A histidine lies at the heart of this site on the DUF192 domain-containing protein from Paenibacillus, in a loop it shares with an isoleucine and two phenylalanines. The binder is a nanobody of 120 residues. Every structure and binding outcome here comes from computation, not measurement.

The target sequence is: MELTIKSKNITLANQVRVADKFATKLVGWIGKKTIHDGEALLIRPCNSIHTFFMKVKIDVLFLNKQNKIVSIKEKMKPYSISHVISEAYIVIECKSGTISKYNIEIGDIVSVV

The starting nanobody is: DVQLVESGGGLVQPGGSLRLSCAASGDISSIDLLGWYRQAPGKQRELVATISTSGIIYYADSVKGRFTISRDNAKNTVYLQMNSLRPEDTAVYYCNAFELLGVSRFIIYWGQGTLVTVSS

Here is the predicted structure of the unmutated complex.
């Protein structure tokens, strides 16, 4: 599974973990000392997240049901929560610095390939 | 549901101390963290400290070394010992509880808040 930024023709991630059912007991990034380029965590449904017990910062993309980015959070610190993003349905968590590296902006469309 | 009741706020001079308490009751078996946030006038709520059920503690940098969080598991009560208080610590202090759900998701519960004023 790959996540691409449609208007920028870039691959955001090619090692994607998906949390789309409540029965899944994924721990996300907890305990990780590093997140590699190309890794991402896709969470749905979701409109707010926490970083308790994490050891690294992350970049966060909030998407609506049409896969449009409606909010971003760069370099989100451990032991933090996001606000509720009422329009969000999907959250993508990735390596800190990814948003700046690819100039990802609110309004960009994320495509799954 | 989860109920949180704070106490211990008040007026104190700079350099003074206060101890806040928060009693948790209700469906508390699913709570993973207890903690304190504060909100100064015109500012957003900010994390002060958290303590997990296993005793893992986190402090915001602004309070490290001055504040101590602790819990009494038998009483389901969390405490915040605030020493060396400064005028910038003036805020409404909220007890909070987190139920952590799989993969970054959570439910947060808030108390009603207790006012701490640090002023000469």

Residues are numbered sequentially along each chain, not by an antibody scheme. That histidine is the target's His50, and the binder's CDR3 loop lies against it while reaching toward the target's Leu26, Leu41 and Ile43. CDR1 and CDR2 meet the target's Phe52, Phe53 and Tyr79. Each candidate makes one mutation in the best design so far, called the template, and is compared with it.

The first candidate is S104L, in CDR3. The binder's Ser104 rests against the target's Ile49, pairs backbone to backbone with His50 and hydrogen bonds to Glu93. Predicted binding with S104L worsens sharply, and no reliable complex emerges. Leucine is bulkier and has no hydroxyl to offer a carboxylate, and either change could be responsible.

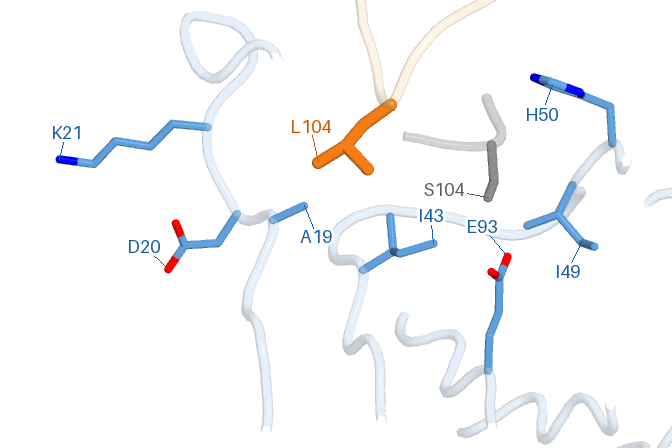
S104L laid onto the earlier pose near the target's Ile49, His50 and Glu93, with the old side chain gray, the new one orange and target residues blue. Dashes in these pictures mark polar contacts in a single prediction; only those that persist from model to model count as bonds in the text.

Next door, R105L replaces a binder arginine that lies against the target's Ile43. Once this variant is adopted, the binder is expected to bind far more loosely. Its placement becomes uncertain. Leucine might seem a natural partner for isoleucine, but the position may need a longer side chain or a polar tip.

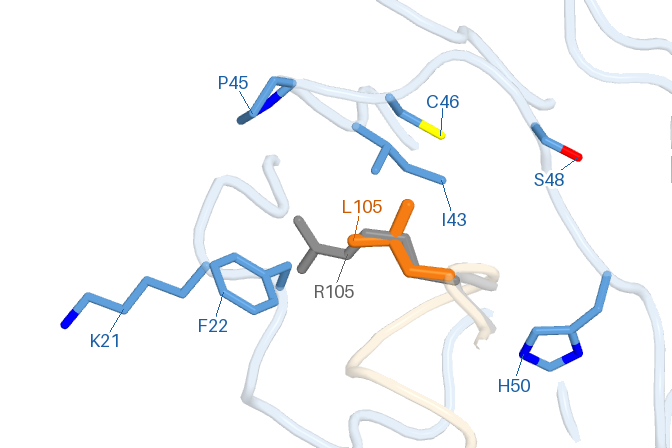
R105L with the target's Ile43, Pro45, Cys46 and His50.

In CDR1, the binder's Leu33 contacts the target's Phe52 and Phe53. Binding is evaluated for L33F, which is predicted to hurt it badly. The model cannot settle on a docked arrangement, perhaps because another ring is too large for the space beside those phenylalanines.

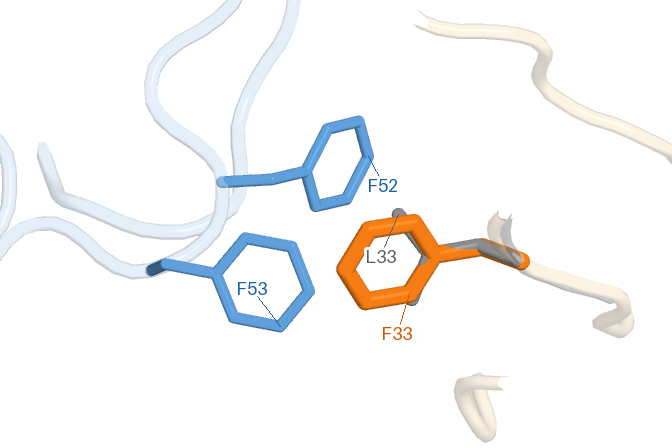
L33F laid onto the earlier pose beside the target's Phe52 and Phe53.

G102L adds a side chain in CDR3 where the binder's glycine only grazes the target's Leu26. This binder should bind less avidly than the template, and it has no dependable pose. Glycine allows backbone angles that other residues resist, and the loop may rely on that freedom.

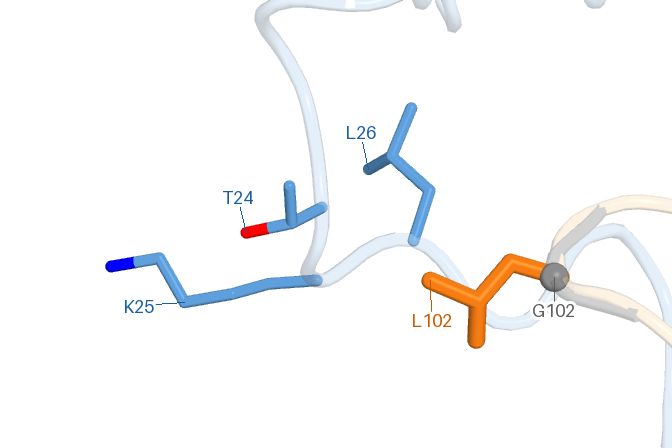
G102L near the target's Thr24, Lys25 and Leu26.

R105Q returns to the binder arginine beside the target's Ile43. The binder bearing it is predicted to perform about like the template. Glutamine keeps the Ile43 contact and also touches the target's Cys46. A positive charge therefore seems dispensable here, and a flexible side chain with a polar end may supply what leucine lacks. The template keeps arginine.

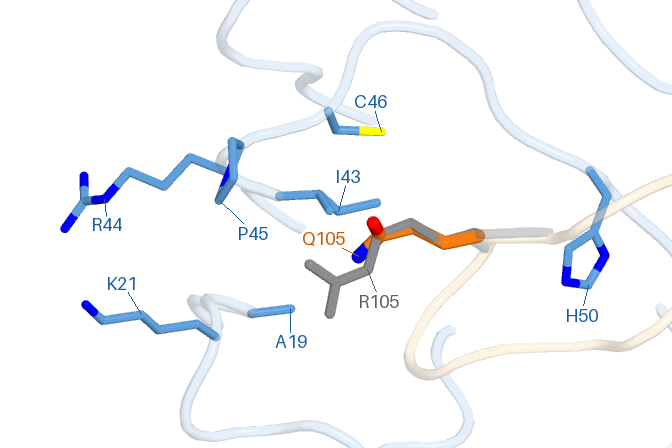
R105Q among the target's Ile43, Arg44, Pro45 and Cys46.

The binder's Thr50, in CDR2, makes only glancing contact with the target's Phe52 and Tyr79, and T50A trims it. The modelled hold on the target loosens greatly, leaving no trustworthy pose. Such faint contacts do not explain the loss, though threonine may support the binder's own structure.

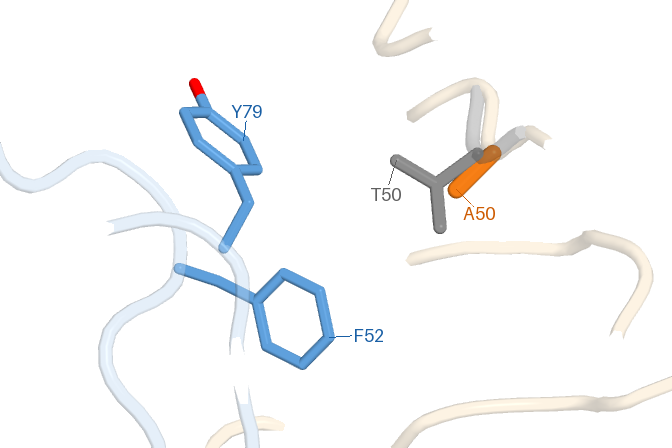
T50A laid onto the earlier pose near the target's Phe52 and Tyr79.

S104T adds a methyl group to the binder serine that meets the target's Ile49, His50 and Glu93. Computed binding worsens steeply, and the complex is no longer well defined. Threonine retains a hydroxyl, so the likelier trouble is its branch, crowded close to the paired backbones.

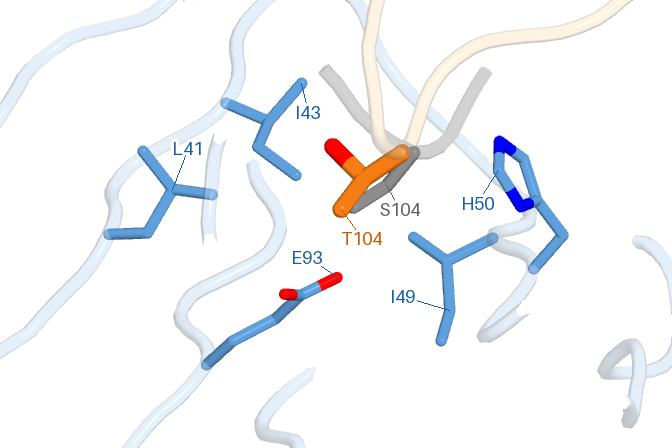
S104T with the target's Ile49, His50 and Glu93.

L33N puts a polar amide in place of the binder leucine that touches the target's Phe52 and Phe53. With this variant adopted, the binder is predicted to bind much more loosely, with no convincing pose. Asparagine is near leucine in size but suits aromatic neighbours poorly. Together with L33F, this suggests that both shape and hydrophobicity matter.

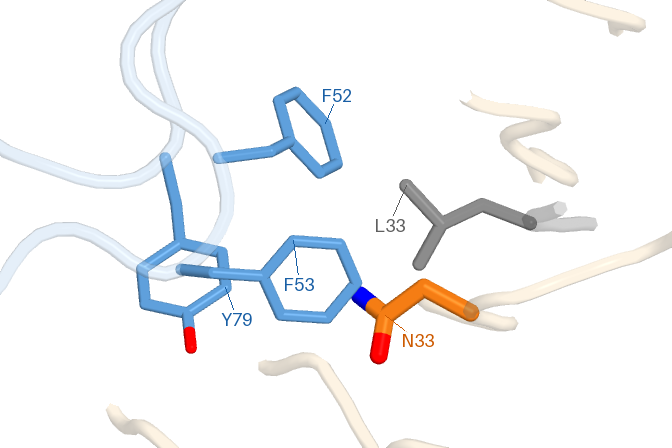
L33N near the target's Phe52, Phe53 and Tyr79.

S104D brings a negative charge to the binder serine that hydrogen bonds to the target's Glu93. The mutation is predicted to hurt binding severely, and the binder cannot be placed with confidence. Aspartate is larger than serine, and repulsion from the glutamate could compound a poor fit.

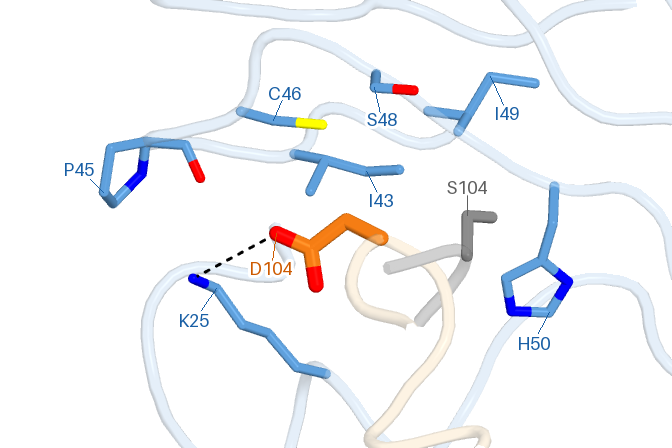
S104D with the target's Ile43, Ser48, Ile49 and His50.

In CDR2, S52D changes a binder serine that lies against the target's Phe53. This binder should bind far less avidly than the template. No credible complex forms in the model, plausibly because a carboxylate gives up water beside the ring and receives little in return.

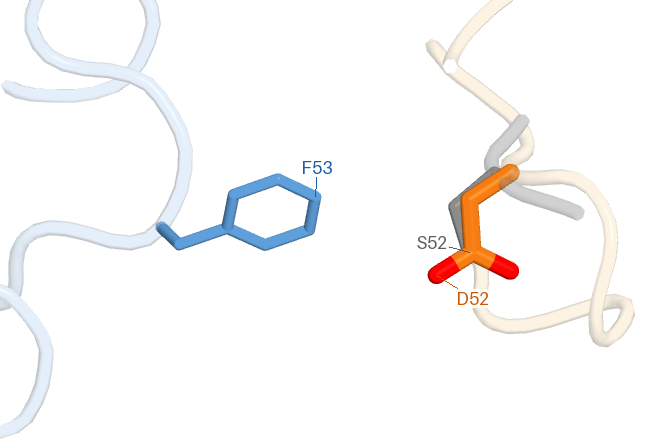
S52D beside the target's Phe53.

Also in CDR2, the binder's Tyr58 leans on the target's Tyr79, and Y58F removes its hydroxyl. The binder bearing Y58F performs much like the template in the prediction. Phenylalanine still meets Tyr79, so the hydroxyl appears to contribute little. The mutation is not carried forward.

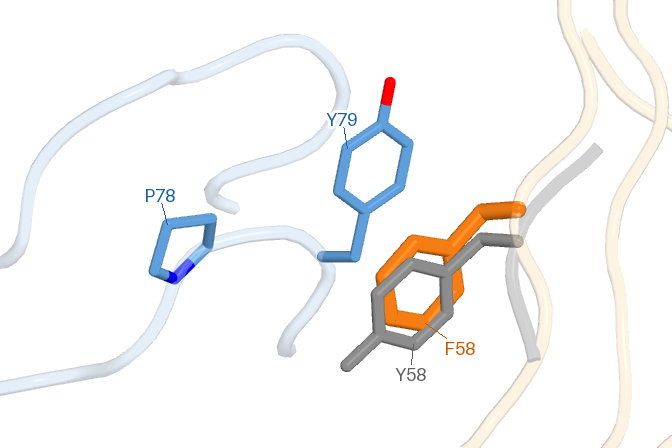
Y58F beside the target's Pro78 and Tyr79.

Y58Q exchanges that same binder ring, resting on the target's Tyr79, for a flexible amide. With Y58Q, the predicted hold on the target tightens, and this candidate becomes the template. Gln58 now lies against the target's Ser80 and hydrogen bonds to the backbone of Ile81.

The whole pose shifts as well. The binder's Leu33, Ser52 and Ile56 leave the target's Phe53, and Leu33 reaches Ile81. The binder's framework Tyr37 gains a hydrogen bond to the target's Ser82 backbone and a contact with Val84. The benefit probably comes from this new seating as well as from the amide itself.

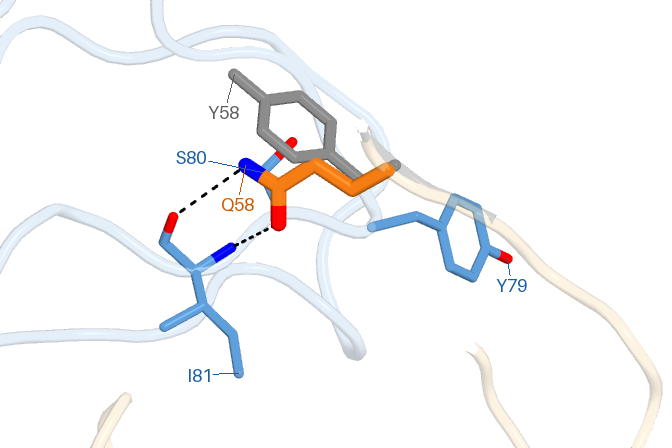
Y58Q with the target's Tyr79, Ser80 and Ile81, the old binder laid onto the new pose.

In the new template, the binder's Leu101 in CDR3 hydrogen bonds through its backbone to the target's His50. L101T makes its side chain smaller and more polar. Predicted binding worsens greatly, and the pose becomes unreliable. Threonine has the same backbone atoms, so the effect may be indirect, through the loop's shape.

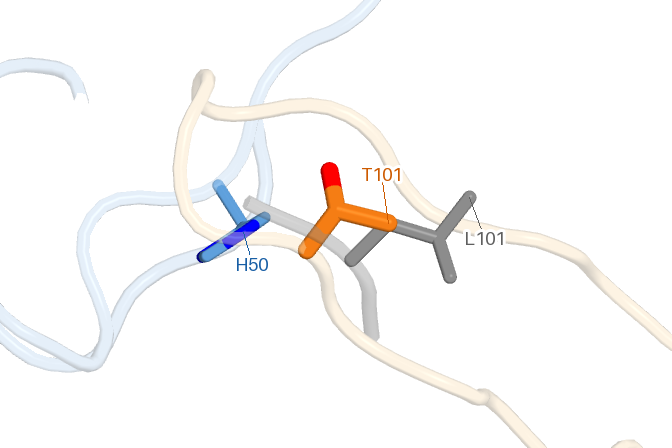
L101T near the target's His50.

L101F instead enlarges the binder leucine whose backbone meets the target's His50. Once it is adopted, the binder is expected to bind far more loosely, and no firm pose is found. Hydrophobicity alone is evidently not enough, but the contacts do not reveal why leucine is preferred.

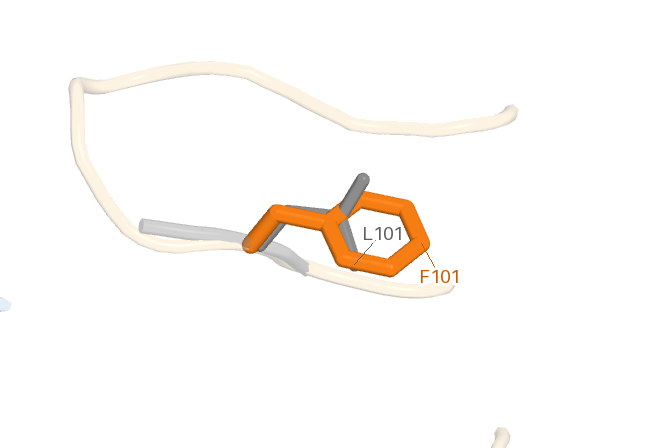
L101F, with no target residue close enough to be drawn.

R105L is now tried in the shifted pose. Here the binder's Arg105 touches the target's Ile43, hydrogen bonds to the backbones of Ala19, Arg44 and Pro45, and bonds through its own backbone to His50. The mutation is predicted to hurt binding heavily, leaving the docking unresolved. Leucine cannot make side-chain hydrogen bonds, which fits the earlier tolerance of glutamine.

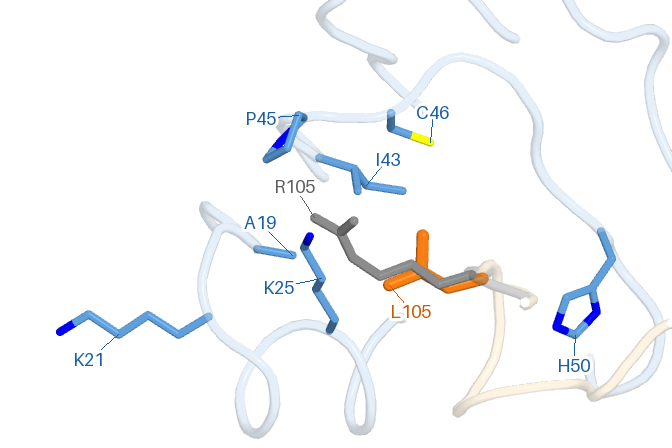
R105L with the target's Ala19, Ile43, Pro45 and His50.

Q58A shortens the binder glutamine that contacts the target's Ser80 and bonds to the Ile81 backbone. This binder should bind much less avidly than the template, and the model cannot position it reliably. Simply removing the original ring therefore seems insufficient. Alanine offers neither an aromatic surface nor glutamine's reach and hydrogen bonding.

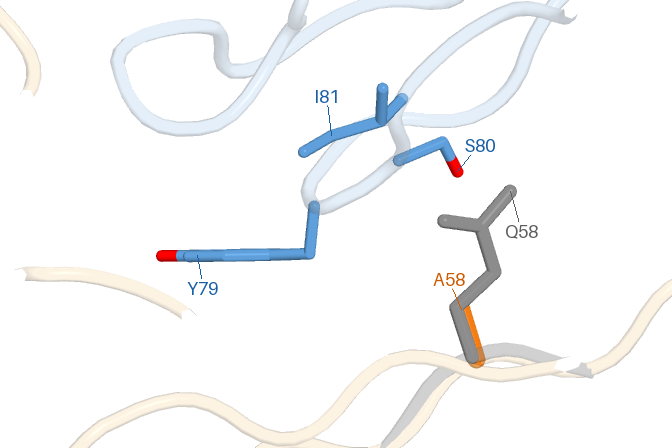
Q58A laid onto the earlier pose near the target's Tyr79, Ser80 and Ile81.

G102S places a small polar side chain on the binder glycine, which now just brushes the target's Phe53. The binder bearing it is predicted to underperform the template by a wide margin, without a clear pose. Since serine and leucine both cost something, the loop probably needs glycine's flexibility or its lack of bulk.

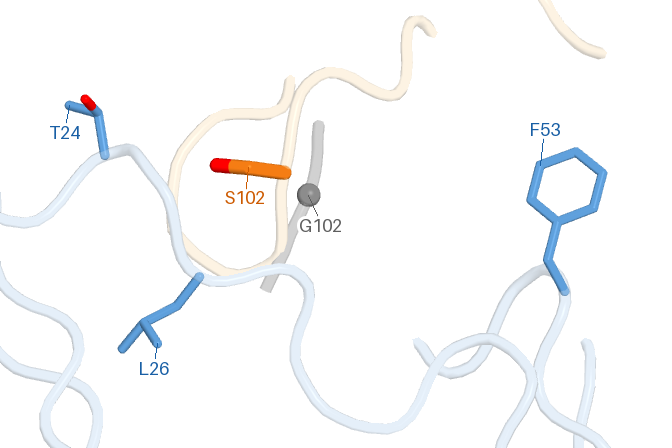
G102S near the target's Thr24, Leu26 and Phe53.

The binder's Phe106, in CDR3, sits against the target's Ser48, Ile49, His50 and Ile81. With F106L, the computed hold tightens greatly, and this candidate becomes the template. Leucine keeps the contacts with Ser48, Ile49 and Ile81 but leaves His50, while the binder's Leu33 loses touch with Ile81. Lost contacts alone cannot explain the gain. A smaller aliphatic group may fit between the isoleucines with less strain.

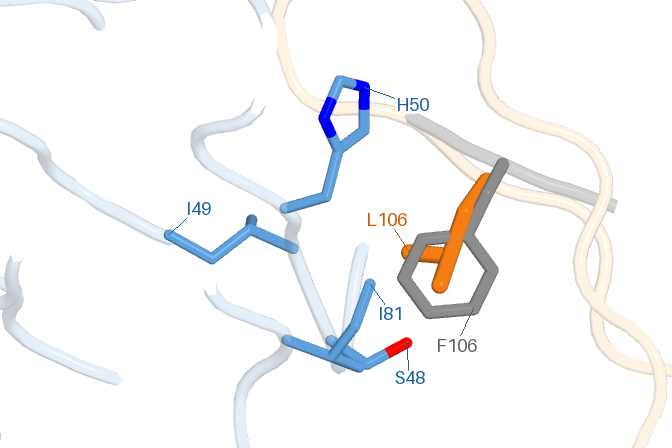
F106L among the target's Ser48, Ile49, His50 and Ile81.

S104Q lengthens the binder serine that touches the target's Ile49 and hydrogen bonds with the His50 backbone and Glu93. Predicted binding with S104Q worsens sharply. Glutamine preserves the backbone pairing and a bond to Glu93, contacts the target's His50 and Met54, and bonds to the Trp29 backbone, but it loses Ile49.

Farther away, the binder's Ile56 gains contact with the target's Phe52, while its framework Gln44 and Arg45 lose their hydrogen bonds to the target's Ser86 and Val84, respectively. As with the other replacements for serine, extra bulk is a likely cause, here apparently disturbing distant parts of the interface.

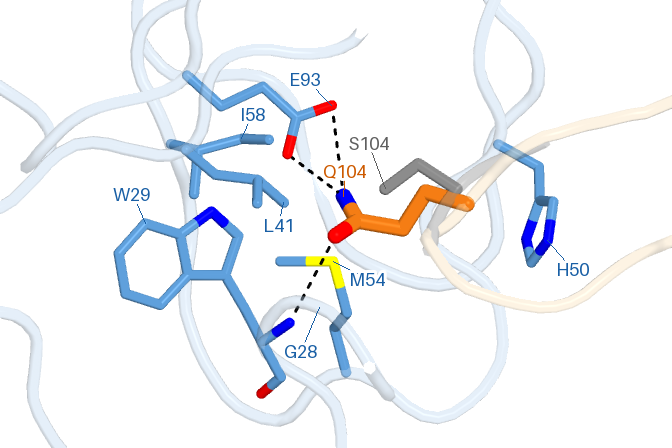
S104Q with the target's Trp29, His50, Met54 and Glu93.

The best design overall carries Y58Q and F106L. It is predicted to bind far better than the starting nanobody, although confidence in its interface is only moderate.

Its sequence is: DVQLVESGGGLVQPGGSLRLSCAASGDISSIDLLGWYRQAPGKQRELVATISTSGIIQYADSVKGRFTISRDNAKNTVYLQMNSLRPEDTAVYYCNAFELLGVSRLIIYWGQGTLVTVSS

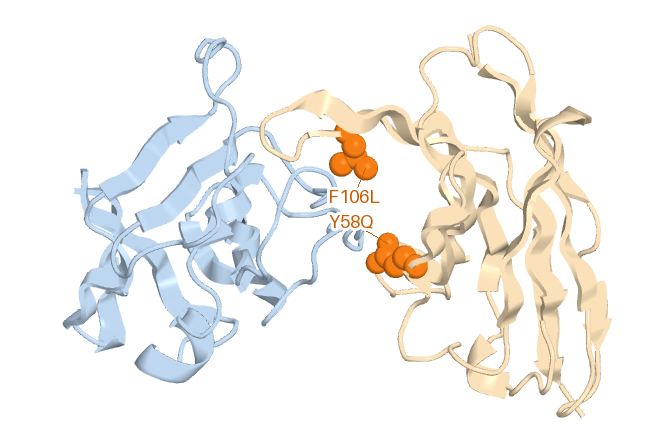
The final complex, with the target pale blue, the binder pale orange and the side chains that differ from the start as orange spheres.

For this target, the predictions favor a closely fitted CDR3 along His50. Binder position 104 wants serine, small enough for the site and able to bond to the target's Glu93. Position 105 wants a long side chain with a polar end, with arginine reaching the target's backbone and glutamine tolerated in the starting pose. Position 106 prefers leucine to phenylalanine against the target's Ile49 and Ile81. The binder's Leu101 and Gly102 are best kept, probably for loop shape. Its Val103 meets the target's hydrophobic patch around Leu26, Leu41 and Ile43, and its Leu100 meets His50 and Phe52, though neither was varied.

Beyond CDR3, the predictions favor leucine at binder position 33 beside the target's Phe52 and glutamine at 58 to reach the Ile81 backbone. In that pose, the binder's framework residues Tyr37, Gln44, Arg45 and Leu47 engage the target from Ile81 to Glu87. The changes to avoid are added bulk at binder positions 102 and 104, leucine at 105, a ring or an amide at 33 and alanine at 58, along with alanine at 50 and aspartate at 52, both tested only in the starting pose.